# Designing a minibinder for MraZ

The target is the transcriptional regulator MraZ from Verrucomicrobiota: MAEEKAVSGTRYYAVYEHLVDDKRRVQVPAKWRPPADQPELEFLLVLWHPKGQEHPCLLALPPPVLAALERKISDLAFSDLRAETLRRVITRKSDSVKLDSAGRICLPQRLAEAAGITRKAVLVGMLDRFQIWNPDHYKAVEEQDNAREQEALALI

The starting design is a 71-residue minibinder: SSSSEEERAALRAFARFLLELIRRLSRRIEEAAEEGDEERVRTLEEDYEYLRIFFDIVMDWLEEEEAEEAQ

A model of the two together, with the target as the first chain:
């Protein structure tokens, strides 16, 4: 009997702040991790610039999305000169990261630097995905979100 | 400069490719729905969702590259 994954799948809620160690490892909240008896977890990590924000974050997408991307890239004709450039752009702006046995992921140096992540990171649940932010950059996001909420409520 | 132009051209080409795939997939979803093939609709809608995610990411990267060039 097939299980209904869409209904019972991992959903990412809440906001957490964690230290980033000297090997760029950061804890993934326990509630976001599958039970210990689940298969390997590997996230697609992407440099992402949310609309209306000055600074980028890292967008973390779950394993089915990573698998889908790899399939689409493998389908590109290798003789297309643009395909080589595209592959290089993709591998520069994204990476796959594994969840280790201690529940941490290691941020690739190039992505951590691009997102300004050094000693602390804010992990933001986005339901079916999550974001990883420099804490100061995320403060600006929170301030803007609060302003938009207040404006919307004022119109009602 | 010229390598930045090459990267933007590659991203634009990929965005157009993804958009064409999305349009074709929309038609296939409509056809499967008319045939009552609910399992095929679900499978095709998953692919559609993934393509939309990739399109949004590619457009974000392209938009950022164009904004940096304009500065």
């Amino acid at each position: 009997m097939a299980e209904e994954k869409a209904v019972s799948g991992t959903r990412y809620y809440a906001v957490y702040e964690h230290l980033v160690d000297d090997k760029r490892r950061v804890q993934v909240p326990a509630k976001w991790r599958p039970p210990a008896d689940q298969p390997e977890l590997e996230f697609l990590l992407v440099l992402w610039h949310p609309k209306g924000q000055e600074h980028p974050c890292l967008l973390a997408l779950p394993p089915p999305v990573l698998a889908a991307l790899e399939r689409k890239i493998s389908d590109l004709a290798f003789s297309d000169l643009r395909a080589e450039t595209l592959r290089r752009v993709i591998t520069r702006k994204s990476d796959s990261v594994k969840l280790d046995s201690a529940g941490r992921i290691c941020l690739p140096q190039r992505l951590a630097e691009a997102a300004g992540i050094t000693r602390k990171a804010v992990l933001v649940g986005m339901l079916d995905r999550f974001q990883i932010w420099n804490p100061d950059h995320y403060k600006a996001v929170e301030e803007q979100d609060n302003a938009r909420e207040q404006e919307a409520l004022a119109l009602i | 400069s010229s390598s930045s132009e090459e990267e933007r051209a590659a991203l634009r080409a990929f965005a157009r490719f993804l958009l064409e795939l999305i349009r074709r997939l929309s038609r296939r979803i409509e056809e499967a729905a008319e045939e009552g093939d609910e399992e095929r609709v679900r499978t095709l809608e998953e692919d559609y969702e993934y393509l939309r995610i990739f399109f949004d990411i590619v457009m974000d990267w392209l938009e950022e590259e164009e904004a940096e060039e304009a500065q």

The binder lays two helices across the site. Helix 1 meets the target's L76, T85, L86 and V89, flanked by the charged R82 and R92. Helix 2 runs over the target's V65, A68, L69 and K72 toward a strand carrying V46 and W48, followed by H49 in a loop. All structures and binding effects here come from computation, not measurement, and may be mistaken.

Each trial makes swaps in the binder's parent sequence, meaning the best design so far.

1. What does A13F/D56Y/D60L/E64R do? It ranks far worse than the start. The binder's D60 had rested against target W48 and hydrogen-bonded to the H49 backbone, a bond that a leucine side chain cannot make. The variant cannot be placed reliably on the target, however, so the contacts do not identify which swap is responsible.

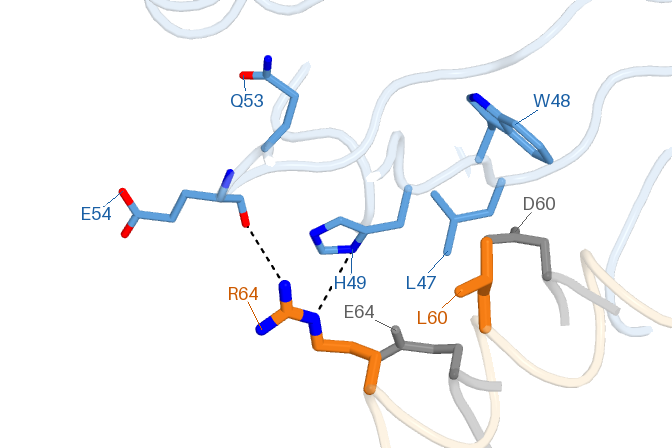
D60L and E64R near target W48 and H49, with old side chains in gray, new ones in orange and target residues in blue. Each close-up shows one of several predicted models, with close polar atoms joined by dashes; the text counts only contacts that most of the models share.

2. How does I53K/E64D fare? Predicted affinity decreases sharply. The binder's I53 had nestled against target L61 and V65; lysine trades those contacts for a salt bridge to target D128, and neighboring binder F54 loses target V65 and A68. Binder D64 keeps touching target H49 and hydrogen-bonds to it, so the lost nonpolar packing is the likelier cause.

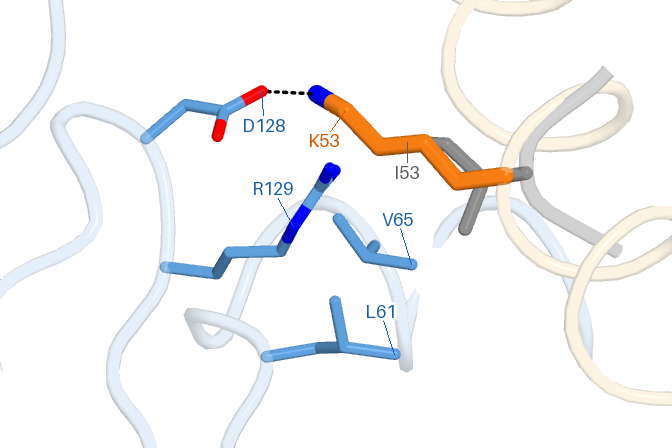
I53K with target L61, V65, D128 and R129.

3. What happens with E6T/E7L/A10E/E65Q? The result is a large predicted loss, with no dependable bound structure. The swaps remove the charges that paired binder E7 with target R92 and binder E65 with target K93. They also put a long acid where little A10 fitted against target T85 and L86. Either lost attraction or crowding could contribute.

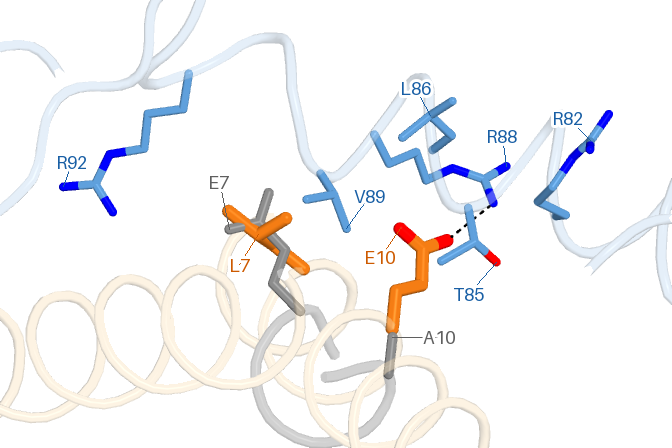
E7L and A10E beside target T85, L86, V89 and R92.

4. Does E6D/Y50K change the ranking? It stays about level, and the start remains the parent sequence. Binder position 6 only grazes target T85 with either acid. The new K50 covers target P64, V65 and A68 as tyrosine did, suggesting that lysine's hydrocarbon stem can stand in for the ring.

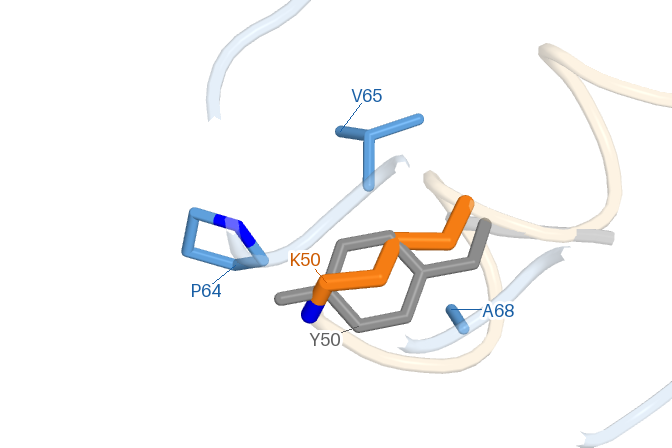
Y50K against target P64, V65 and A68.

5. What comes of V58M/D60N? It ranks better, and both swaps enter the parent sequence. Binder N60 preserves aspartate's contacts with target W48 and H49, including the backbone hydrogen bond, without the charge. M58 just reaches target L86, where valine had no consistent partner. Elsewhere, binder F14 and F17 pick up target F78, while the salt bridge from binder E63 to target K51 drops out. A neutral amide may be easier to bury than an acid, but neither swap is tested alone.

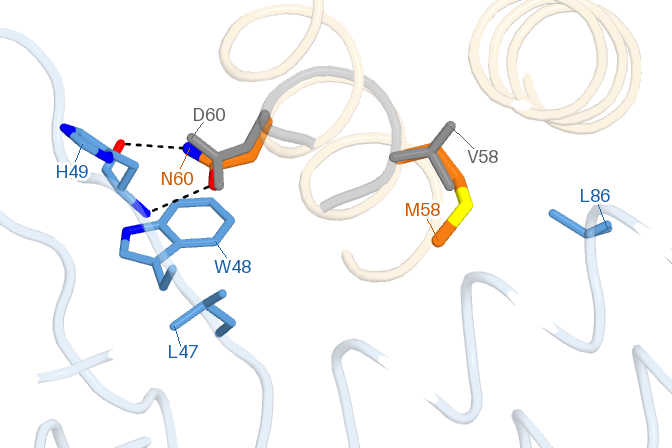
D60N and V58M with target W48, H49 and L86.

6. Where does F14M/L51Q/N60Y/E64L land? It ranks far worse than the new parent sequence. Binder Y60 still lies against target W48 and H49 but lacks the backbone hydrogen bond, and L64 gives up glutamate's bond to that same histidine. M14 exchanges target F78 for K72, which binder Q51 also touches. Losing the hydrogen bonds or the phenyl ring could account for the drop.

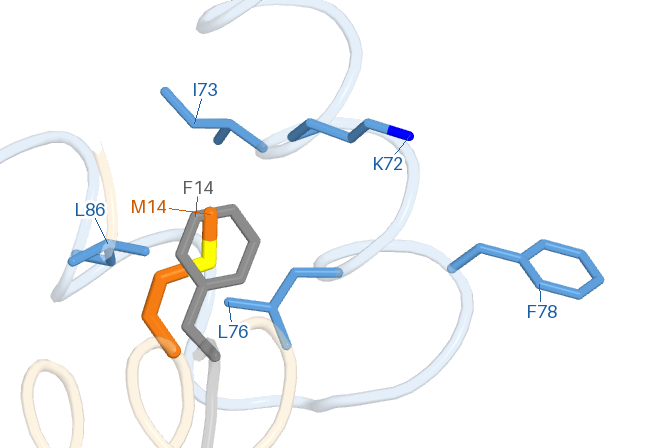
F14M among target K72, I73, L76, F78 and L86.

7. What is the effect of E7D/F17Y/I53V/N60Q? Predicted affinity decreases. Binder D7 and Q60 retain their salt bridge and hydrogen bond, respectively, but Y17 loses target A77 and F78, and V53 shifts from target V65 to L61. The binder's W61 also loses its hydrogen bond to the target's L47 backbone. Several conservative swaps may add up to a looser fit.

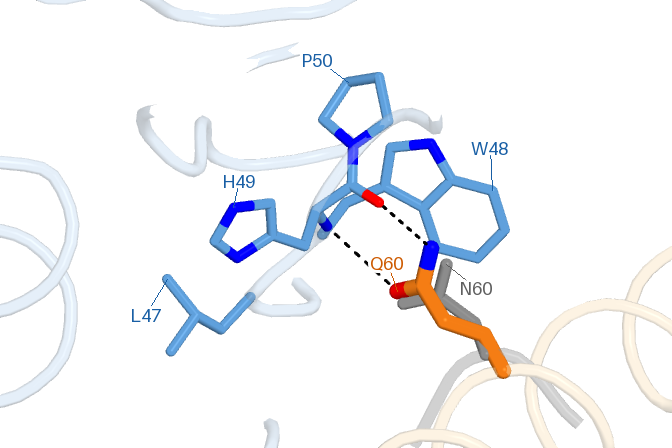
N60Q beside target L47, W48, H49 and P50.

8. How about E6A/L11F/I53D/E65Q? This set brings a large predicted loss. Binder D53 leaves target V65 for a salt bridge with R129, while Q65 forfeits salt bridges to target R92 and K93. The larger F11 does reach target K93. Together with trial 2, this suggests that neither charge replaces nonpolar contact at binder position 53, although both trials include other swaps.

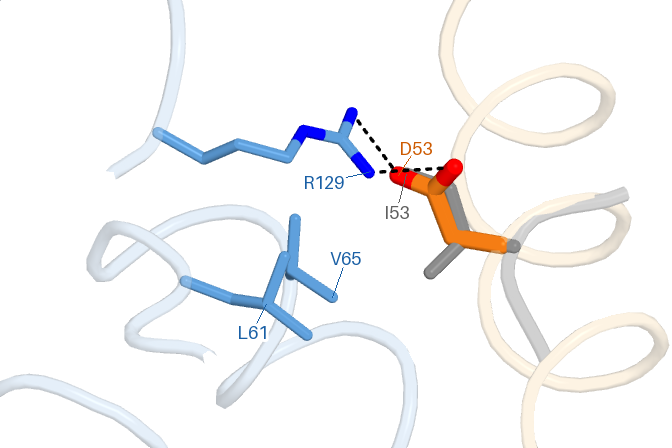
I53D with target L61, V65 and R129.

9. What follows from L21D/L51H/F54H/E65L? Predicted affinity increases, and all four swaps join the parent sequence. Binder L21 had no regular partner, but D21 forms a salt bridge with target K72, and binder H51 adds a hydrogen bond to that lysine. H54 keeps phenylalanine's contacts with target A68 and L69 while hydrogen-bonding to the backbone of V65 and L69. These polar additions plausibly outweigh the salt bridges to target R92 and K93 that E65L removes.

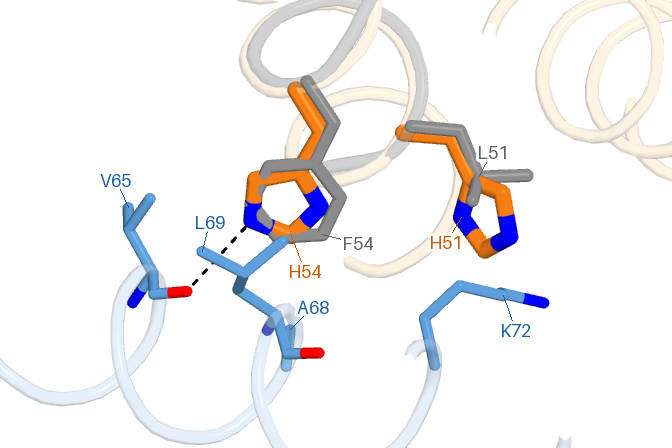
F54H and L51H along target V65, A68, L69 and K72.

10. How does the design respond to F14V/W61E? It ranks far worse, and its position on the target becomes uncertain. In the parent sequence, F14 spans target L69, K72, I73, L76 and L86. Binder W61 sits among target V46, V89, I90, K93 and S94 and bonds to the L47 backbone. Small valine and charged glutamate probably cannot fill these largely nonpolar spaces, though their effects cannot be separated.

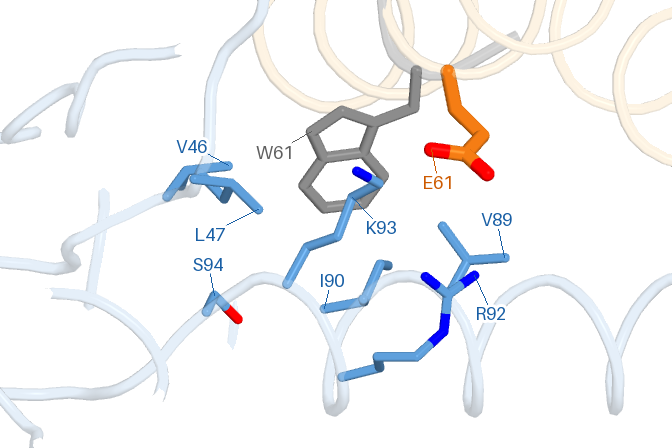
W61E amid target V46, L47, V89, I90, K93 and S94.

11. And A13E/M58E? Predicted affinity decreases steeply, again without a trustworthy bound structure. Binder A13 had touched target R82, and M58 had brushed target L86. Such light contacts do not readily explain the result. One possibility is that E58 places a charge in greasy surroundings, upsetting the interface or the binder's own fold.

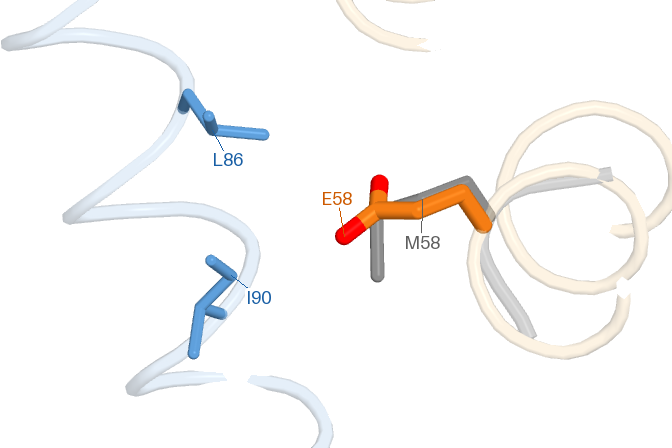
M58E near target L86 and I90, with the variant overlaid on the pose of the parent sequence.

12. Does E7D/A9E make a difference? The ranking is essentially unchanged, and neither swap is kept. Binder D7 loses target T85 but holds V89 and the R92 salt bridge, while E9 merely skims target R82. The shorter acid appears adequate at position 7.

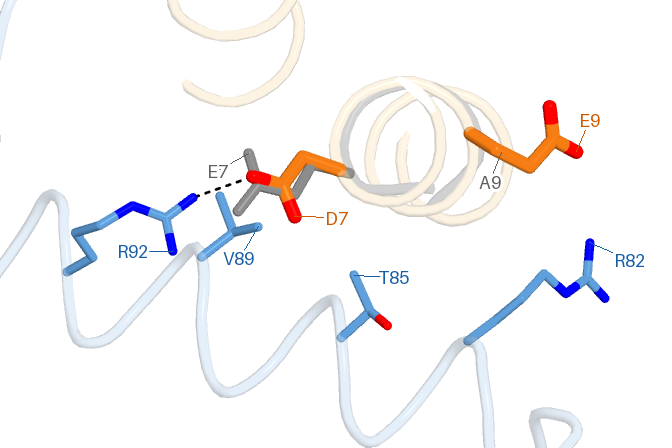
E7D and A9E with target R82, T85, V89 and R92.

13. What does F17Y/Y50H/H54L/M58I yield? It roughly ties with the parent sequence, which stays. Binder Y17 keeps target K72 and L76, H50 keeps target P64 and A68, and I58 loses a faint contact with target L86. The binder's L54 still meets target A68 and L69 without histidine's hydrogen bonds, so those bonds seem dispensable.

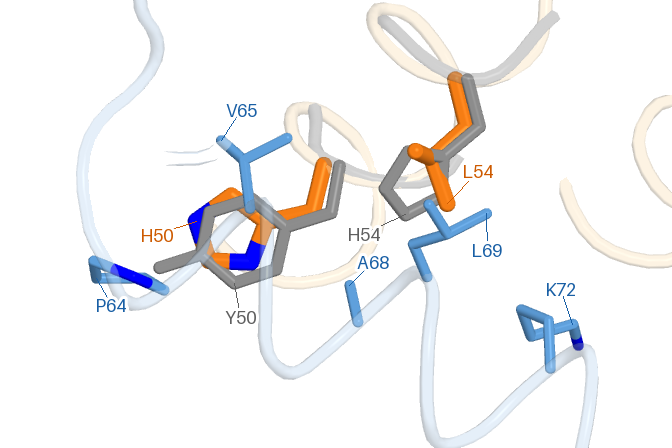
H54L and Y50H beside target P64, V65, A68 and L69.

14. How does E7D/R8A compare? Predicted affinity holds about steady, and the parent sequence is retained. Once more, binder D7 maintains the salt bridge to target R92. Binder position 8 makes no lasting target contact as arginine or alanine, which probably explains its tolerance.

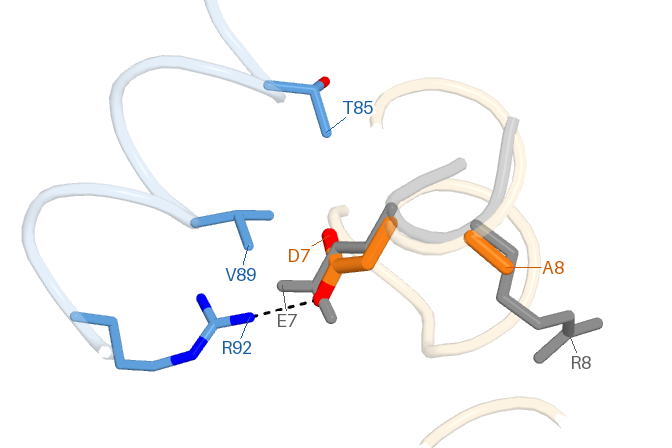
E7D and R8A near target T85, V89 and R92.

15. What about F17K/H54I? There is no clear predicted gain or loss, so the swaps are left behind. Binder I54 preserves contact with target A68 and L69, further evidence that covering this patch matters more than hydrogen-bonding to it. K17 gives up target L76 and brings a positive charge close to target K72; the contacts do not explain why that is tolerated.

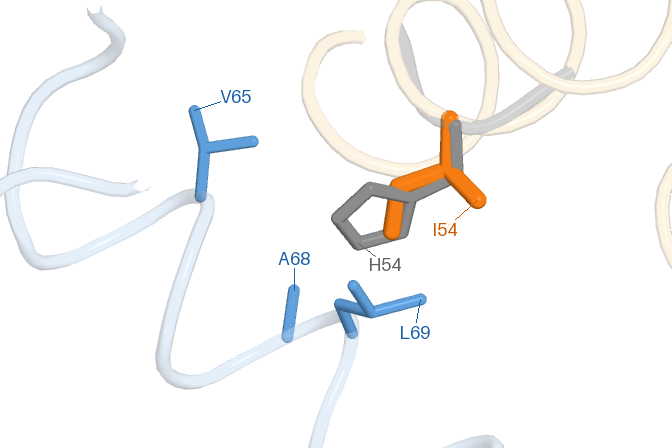
H54I against target V65, A68 and L69.

16. Where does F14Y/L18M/Y50H/I53L rank? It ranks worse than the parent sequence. Binder Y14 loses target L69 and I73, L53 loses target R129, and the hydrogen bond from binder H51 to target K72 disappears. The binder's M18 and H50 keep their predecessors' contacts. Tyrosine's hydroxyl may fit poorly in the nonpolar patch around position 14, though that swap is not isolated.

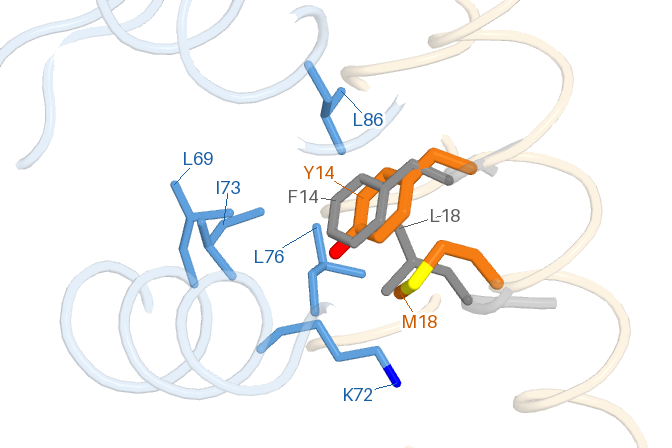
F14Y and L18M among target L69, K72, I73, L76 and L86.

The best design comes from trial 9 and carries L21D/L51H/F54H/V58M/D60N/E65L. It ranks far better than the start, and its interface is predicted with confidence.

Its sequence is: SSSSEEERAALRAFARFLLEDIRRLSRRIEEAAEEGDEERVRTLEEDYEYHRIHFDIMMNWLEELEAEEAQ

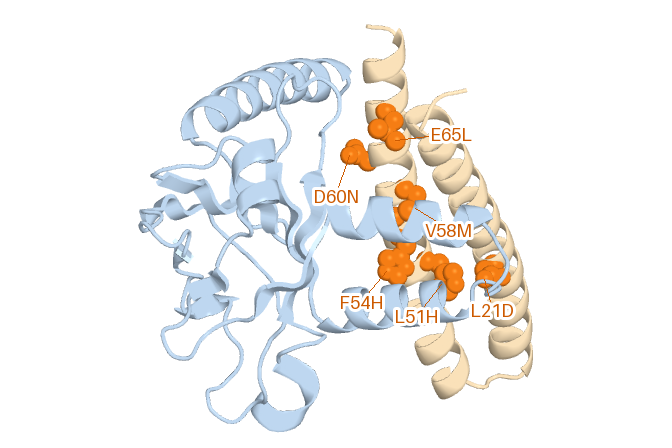
The whole final complex, with the target in pale blue, the binder in pale orange and side chains that differ from the start as orange spheres.

The predictions favor a binder with two aromatic anchors: F14 against target L69, I73, L76 and L86, and W61 among target V46, I90 and K93. They also favor nonpolar I53 on target L61 and V65, and a side chain at binder position 54 that covers target A68 and L69, where histidine, leucine and isoleucine all serve.

Around that core, the preferred polar partners are binder N60 for the target's H49 backbone, binder D21 and H51 for target K72, and either acid at binder position 7 for target R92. Binder positions 8, 9 and 50 appear forgiving, and the salt bridges from position 65 can be spared.

Because the swaps came in groups, the cautions are inferences. In the binder, the predictions argue against replacing F14 or W61, putting a charge at 10, 53 or 58, or giving up the hydrogen bond at 60.